# Shaping an antibody Fv against a NifU family protein

A loop cysteine lies where the heavy and light chains of this antibody Fv both reach their target, a NifU family protein from Actinomycetota. Nearby helices supply the rest of the site.

Target sequence: MSGRRQPDIESVVSALHPFSSGLEADGYTLQVGLADGEGLCVEIVAGPEACEDCLIPKEMFTQMIVSTLDSKGLAFERVTLVYPNDRN

Starting Fv: VH: EVKLVESGGGLVKPGGSLKLSCAASGFTISNYVMSWIRQTPEKRLEWVATILPDGINKYYPDSVKGRFTISKDNARNTLYLQMSSLRSGDTALYYCTRSPVLRPGMDVWGQGTTVTVSS VL: DVLMTQTPLSLPVSLGDQASISCRSSQSLLDSDGNNYAEWYLQKPGQSPKLLIYKVSNRASGVPDRFSGSGSGTDFTLKISRVEAEDLGVYYCFQSRFFISTFGSGTKLEIK

Predicted complex (target, then binder):
């Protein structure tokens, strides 16, 4: 076992697969990125068929993501969730 | 056809235990947020338990925390509610529900299974 | 917990009438994402509850356009433009902003 301290993107994608799989059925894509300072950015991208008003509370979904990552040993100091309308 | 069917209800004495099942068909429960909702004899609806898609993270109101355990078996496509230390206030019709991960609303409900807690 | 107060508790109508049901929450249902998270469910006699409206004003699949929802913050309204016999039953509001989710006490829509 190596002395790795920070989860890699592939492990995060695998842990969040139940969410990303459900999202794709509703026309959304979940994308992840690692940031400086041991942060994780999770972006929800709306496709052309996505329901514009179908998202749950951002704070609630952030807590779901954090809880799932923590339960799999993939904790981050900071998790930022970006919804499609945040970029207006 | 998307469908949820609850079973395992019955008459039980206070302090007793009961395990409810909810069989899902027409969709894969592993991609959904699954919950139990109960309807009291007074026709009030109360949320009882939620399990996240990971099958590990679970949420309960204080009224049942420590007494009820939600669980699921993705291979059998079945949701469970283990109830213990039952009280007369737990008498209700118990529904299982599903919610999409990113769409608000419990869009599928079962027909319910009745739990009666009586001396 | 967020208290959801419904009025009226009973609403007698004639077929073809407009009906209006109010729900007030003890805390704002407006999230930091700019959306309000209130839902409406209908339980017809002898049936399970069914989702009518989510996020205040979005009709669930198969819900007729005579149903409409509105509101923000702590005040929410469900309207039925022309009541039909199939609309009879008990209507529940529900807040889904928080994990500890809560229902209103219900409004029984019934024929006068």
């Amino acid at each position: 076992m190596s002395g790795r301290r920070q989860p890699d993107i592939e492990s995060v994608v695998s842990a969040l697969h139940p969410f990303s799989s459900g999202l794709e059925a509703d026309g959304y894509t979940l994308q992840v990125g690692l940031a400086d300072g041991e942060g994780l950015c999770v972006e929800i991208v709306a496709g052309p068929e996505a329901c514009e008003d179908c998202l749950i509370p951002k704070e609630m979904f952030t807590q779901m993501i954090v809880s799932t990552l923590d339960s799999k040993g993939l904790a981050f100091e900071r998790v930022t969730l970006v919804y499609p309308n945040d970029r207006n | 056809e998307v469908k949820l069917v609850e079973s395992g209800g019955g008459l039980v004495k206070p302090g007793g235990s009961l395990k409810l099942s909810c069989a899902a068909s027409g969709f894969t429960i592993s991609n959904y947020v699954m919950s139990w909702i109960r309807q009291t004899p007074e026709k009030r609806l109360e949320w009882v338990a939620t399990i996240l898609p990971d099958g590990i993270n679970k949420y309960y109101p204080d009224s049942v925390k420590g007494r009820f355990t939600i669980s699921k078996d993705n291979a059998r496509n079945t949701l469970y509610l283990q109830m213990s230390s039952l009280r007369s206030g737990d008498t209700a019709l118990y529904y299982c529900t599903r919610s999409p991960v990113l769409r608000p609303g419990m869009d599928v409900w079962g027909q319910g299974t009745t739990v009666t807690v009586s001396s | 917990d967020v208290l959801m107060t419904q009025t009226p508790l009973s609403l007698p109508v004639s077929l073809g009438d407009q009906a209006s049901i109010s729900c007030r929450s003890s805390q704002s249902l407006l999230d930091s994402d700019g959306n309000n998270y209130a839902e409406w469910y209908l339980q017809k006699p002898g049936q399970s509850p069914k989702l009518l409206i989510y996020k205040v004003s979005n009709r669930a699949s198969g819900v007729p356009d005579r149903f409409s929802g509105s509101g923000s913050g702590t005040d929410f309204t469900l309207k039925i433009s022309r009541v039909e016999a199939e609309d009879l039953g008990v209507y529940y509001c529900f807040q889904s902003r928080f994990f500890i989710s809560t229902f209103g006490s219900g409004t029984k829509l019934e024929i006068k």

However plausible they look, all structures and binding effects here are computed, not measured. Numbering is sequential along each chain, and binder residues are labelled heavy or light.

## The cysteine loop

In round 1, where the heavy P104E swap is made, predicted affinity falls sharply. The proline, in CDR-H3, rests against target C54, L55 and I56, whereas the variant cannot be placed reliably on the target. A flexible, polar side chain probably substitutes poorly for a rigid ring on this nonpolar patch.

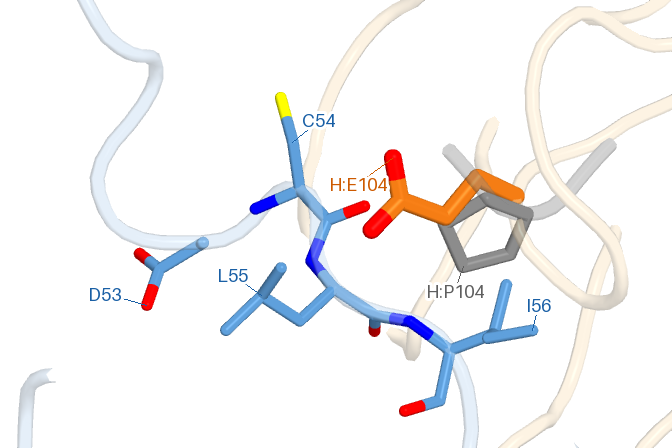
Heavy P104E, laid onto the earlier pose, with the old side chain gray, the new one orange and target D53, C54, L55 and I56 blue. Throughout, dashed lines are the polar contacts of just the one model drawn; the description keeps to bonds found in a majority of the models.

In round 2, the light K55Y swap compromises modelled affinity. The lysine lies along target D53 and hydrogen bonds to its backbone. Tyrosine spreads over target D53, C54 and L55 and bonds to the L55 backbone instead, while heavy P104 loses touch with target I56. Removing a positive charge beside an aspartate may cost more than the ring returns.

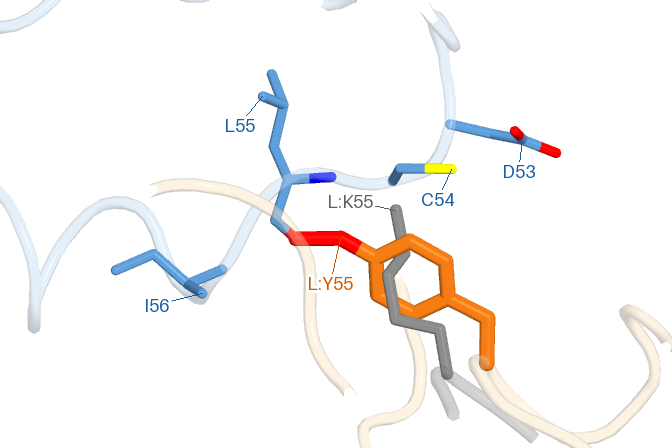
Light K55Y beside target D53, C54, L55 and I56.

## The methionine face

In round 3, predicted binding after light F98M is on par with that of the current lead, still the starting Fv. Either side chain only grazes target M60, which may explain the tolerance. Light R97 gains a salt bridge to target E59 as other contacts lapse, and the swap is not kept.

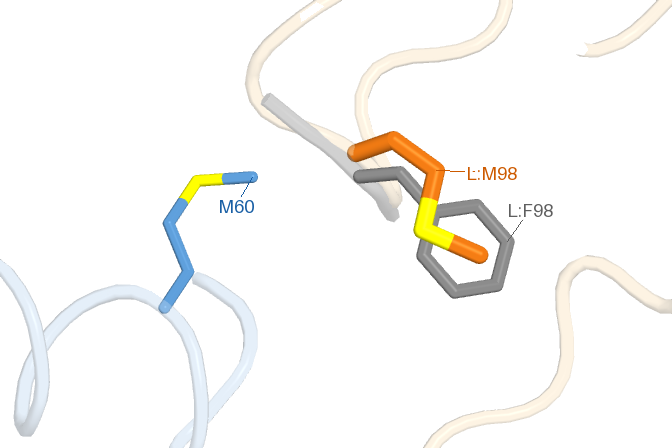
Light F98M near target M60.

In round 4, the light F99Q variant underperforms the current lead in computed binding. This CDR-L3 phenylalanine covers target M60, Q63 and M64, while glutamine merely brushes the first two. Methionines pair well with aromatic rings, so the loss of that nonpolar cover is the likely cause.

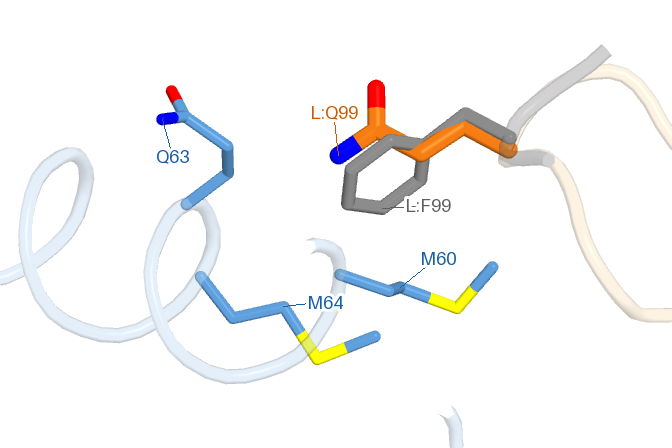
Light F99Q facing target M60, Q63 and M64.

In round 5, with heavy L52V, the modelled complex seems more tightly bound, and the variant becomes the current lead. Leucine touches target M64, and valine keeps that contact while also meeting target F19. Nearby, heavy N57 gains a hydrogen bond to target S67. The shorter side chain may let CDR-H2 settle more snugly against the helices.

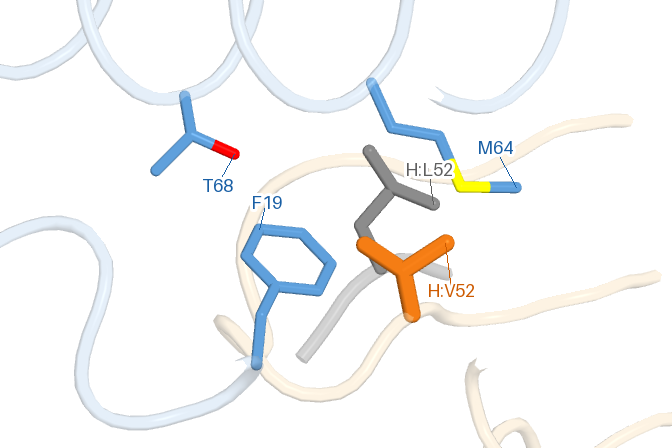
Heavy L52V among target F19, M64 and T68.

## The nonpolar surface around target F19 and L23

In round 6, our model estimates that heavy V101W + light D33V diminishes binding. Heavy V101 touches target G22, and tryptophan adds target F19 and a hydrogen bond to the target P18 backbone. Light D33 only skims target I56 to K58, whereas valine leans on target Y83 and D86. Meanwhile heavy N31 loses target S21 and G22, and heavy P53 loses target P18. The new contacts may displace better ones, but neither swap can be blamed alone.

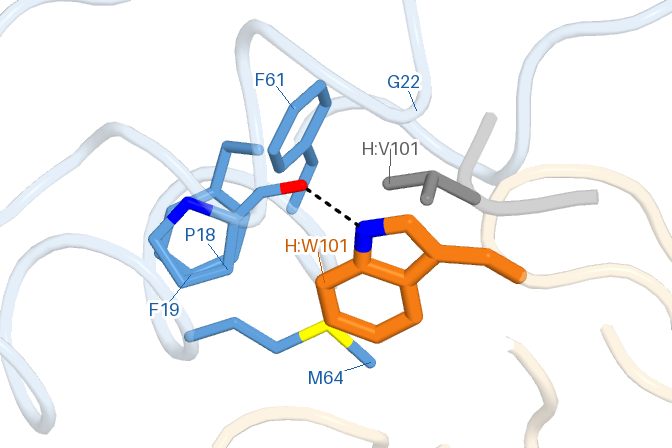
Heavy V101W with target P18, F19, G22, F61 and M64.

In round 7, where heavy P53W + light Y37V is introduced, expected affinity drops steeply. Tryptophan keeps the proline's contacts with target P18 and F19 and extends to F61 and M64, but heavy V52 parts from F19. At light 37, valine retains target P57 while giving up the tyrosine's contact with I56 and its hydrogen bond to the L55 backbone. Either change could be costly.

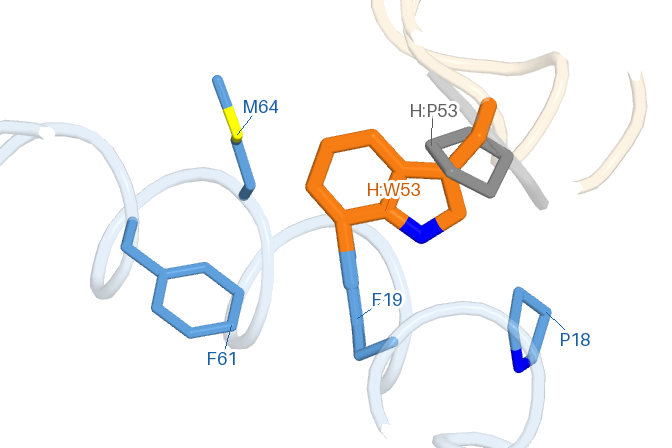
Heavy P53W against target P18, F19, F61 and M64.

In round 8, the heavy P53W swap alone severely compromises predicted affinity. Tryptophan still meets target P18 and F19, yet heavy V52 again loses F19, and heavy N31 lets go of target S21 and G22. A compact proline probably helps its neighbors seat properly. This swap suffices for a large loss, leaving the separate effect of light Y37V unknown.

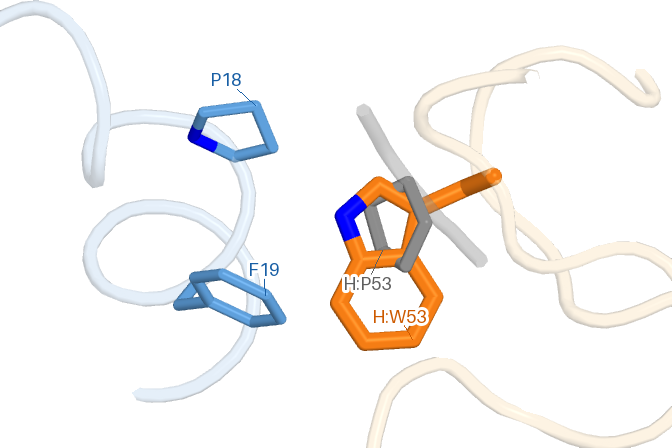
Heavy P53W beside target P18 and F19.

In round 9, computed binding after heavy L102F is worse than that of the current lead. Leucine nestles among target L23, I44, L55, I56 and F61, its backbone hydrogen bonded to that of I56. Phenylalanine keeps that bond and reaches target Y28, C54 and Y83, but no longer presses against I56, and the light Y37 hydrogen bond shifts from target L55 to I56. The ring touches more residues but may fit the pocket less well.

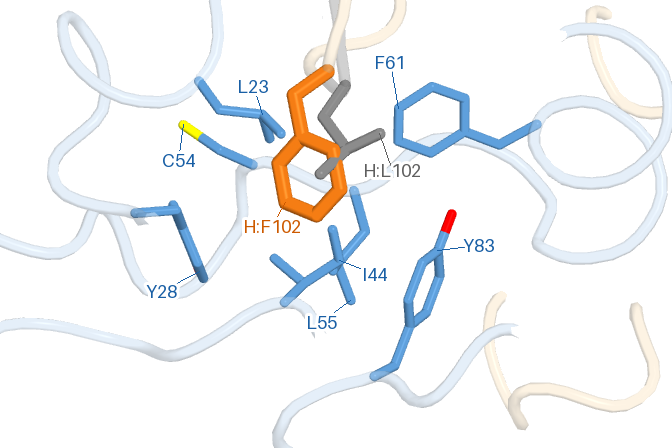
Heavy L102F amid target L23, Y28, I44, C54, L55, F61 and Y83.

## The polar edges

In round 10, the heavy N57Q + light N58K variant outperforms the current lead in predicted binding, and both swaps are carried forward. Heavy N57 hydrogen bonds to target S67 and T68. The longer glutamine keeps the T68 bond, lies against target M64 and S67, and bonds to the M64 backbone. Light N58 has no stable partner, whereas lysine reaches target D53 and C54 and forms a salt bridge with D53. Added reach and complementary charge could both help, but their shares cannot be separated.

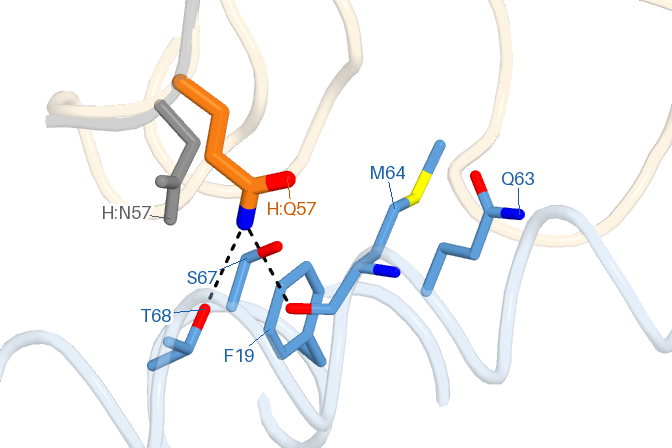
Heavy N57Q near target F19, Q63, M64, S67 and T68.

In round 11, with heavy R103L + heavy P104Q, the modelled complex seems more loosely bound. The arginine by now only grazes target C54 and I56, while leucine settles against target D26, Y28 and C54. Glutamine keeps the proline's contact with target I56 but loses L55, and light Y37 loses its hydrogen bond to that residue. Round 1 makes the missing proline a suspect, though this pair cannot prove it.

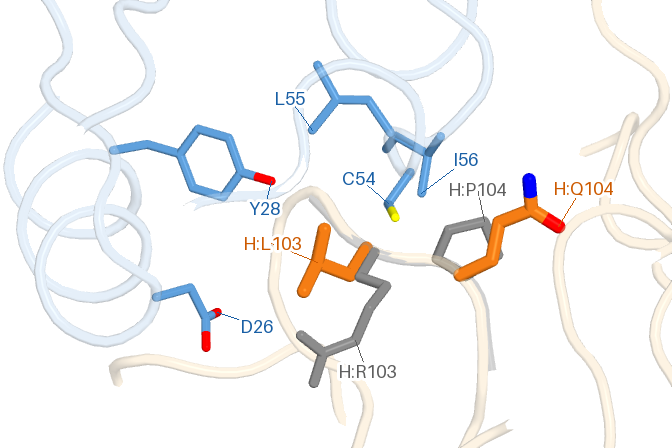
Heavy R103L + heavy P104Q with target D26, Y28, C54, L55 and I56.

In round 12, our model estimates that heavy D54E + light S32Y greatly diminishes binding. Glutamate preserves the aspartate's hydrogen bond to target T68 and adds contact with P18 and F19. Tyrosine rests on target E59, which the serine hardly reaches. These contacts do not explain the loss, and neither swap is tested alone.

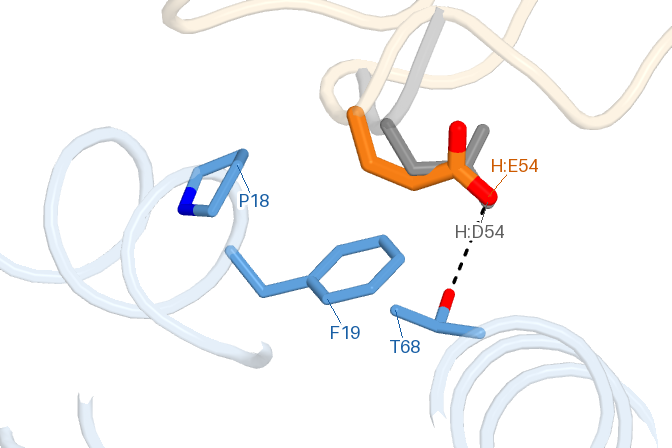
Heavy D54E beside target P18, F19 and T68.

In round 13, where light L30E is made, predicted affinity climbs, and the variant becomes the current lead. Neither leucine nor glutamate holds a steady contact with the target. Further along CDR-L1, however, light S32 gains a backbone hydrogen bond to target E59, and light D33 gains a salt bridge with target K58. The benefit is presumably indirect, perhaps through a change in how the loop sits.

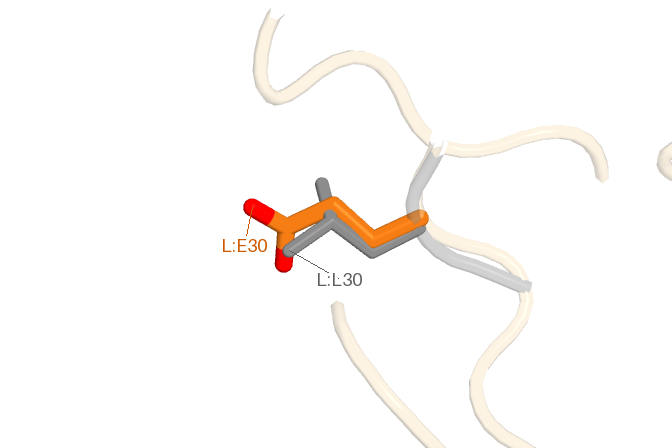
Light L30E, with no target residue close enough to draw.

## CDR-L3 and CDR-H3

In round 14, the light S96T swap leaves computed affinity about the same and is not kept. Serine and threonine both just skim target P57 and M60, so the extra methyl group apparently has little to act on.

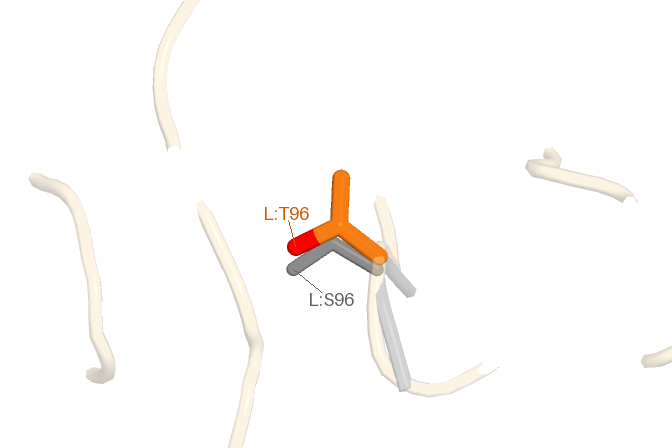
Light S96T, shown with no target residue in drawing range.

In round 15, predicted binding after heavy L102F + light F99P is far worse than that of the current lead. At heavy 102, phenylalanine gains target F19 but gives up the leucine's packing against I44, L55 and I56, though the backbone bond survives. At light 99, proline retains target M60 and abandons Q63 and M64. Given rounds 4 and 9, both changes plausibly contribute.

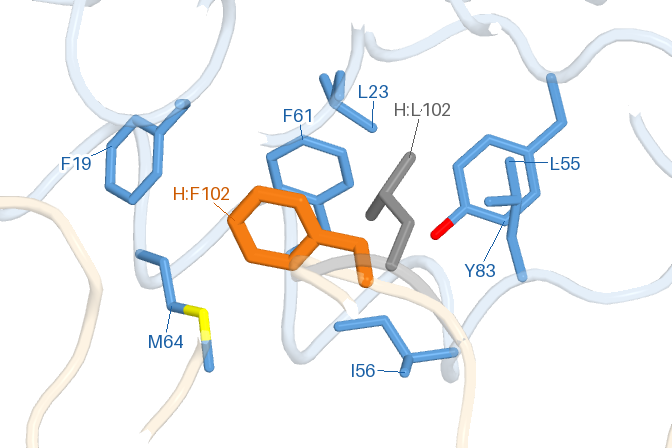
Heavy L102F among target F19, L23, L55, I56 and F61.

In round 16, the heavy R103Q variant parallels the current lead in modelled binding and is not adopted. Arginine makes only glancing contact with target C54 and I56, and glutamine lies against C54. The positive charge here appears dispensable.

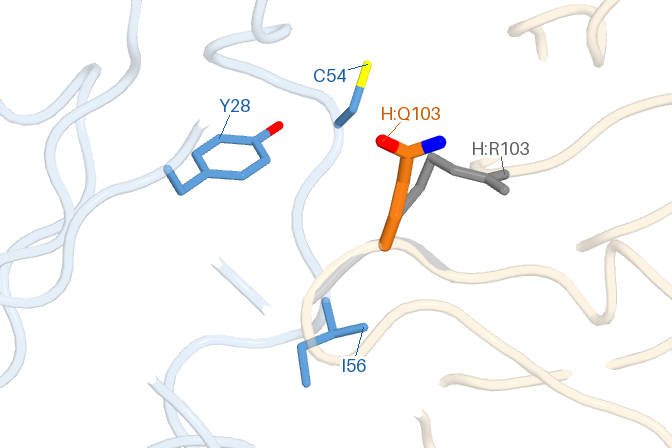
Heavy R103Q near target Y28, C54 and I56.

## The whole interface

The best design is the round 13 lead, carrying heavy L52V + heavy N57Q + light L30E + light N58K. It is predicted to bind far better than the starting Fv, and its interface is modelled with confidence.

Final Fv: VH: EVKLVESGGGLVKPGGSLKLSCAASGFTISNYVMSWIRQTPEKRLEWVATIVPDGIQKYYPDSVKGRFTISKDNARNTLYLQMSSLRSGDTALYYCTRSPVLRPGMDVWGQGTTVTVSS VL: DVLMTQTPLSLPVSLGDQASISCRSSQSLEDSDGNNYAEWYLQKPGQSPKLLIYKVSKRASGVPDRFSGSGSGTDFTLKISRVEAEDLGVYYCFQSRFFISTFGSGTKLEIK

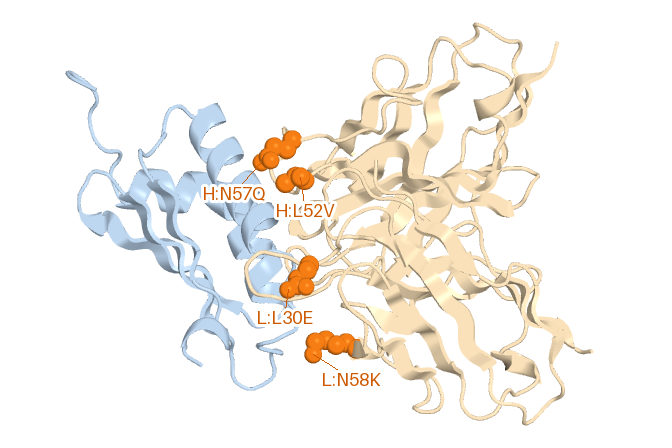
The final complex, with the target pale blue, the binder pale orange and the side chains that differ from the start as orange spheres.

The predictions favor a compact nonpolar center: leucine at heavy 102 in the pocket beside target I56 and F61, proline at heavy 104 on the cysteine loop, and valine and proline at heavy 52 and 53 against target F19. An aromatic ring at light 99 suits the target's methionines.

At the edges, they favor polar reach and matching charge: lysine at light 55 beside target D53, and, as a pair, glutamine at heavy 57 by target T68 and lysine at light 58 bridging to target D53. Glutamate at light 30 seems to help without a contact of its own. Light 96, light 98 and heavy 103 tolerate the single swaps tried.

They argue against bulky aromatics at heavy 53 and 102, polar replacements for heavy P104, and giving up the ring of light F99 or the lysine at light 55. On this target, a side chain that touches more often fares worse in the models than a smaller one that lets its neighbors stay in place.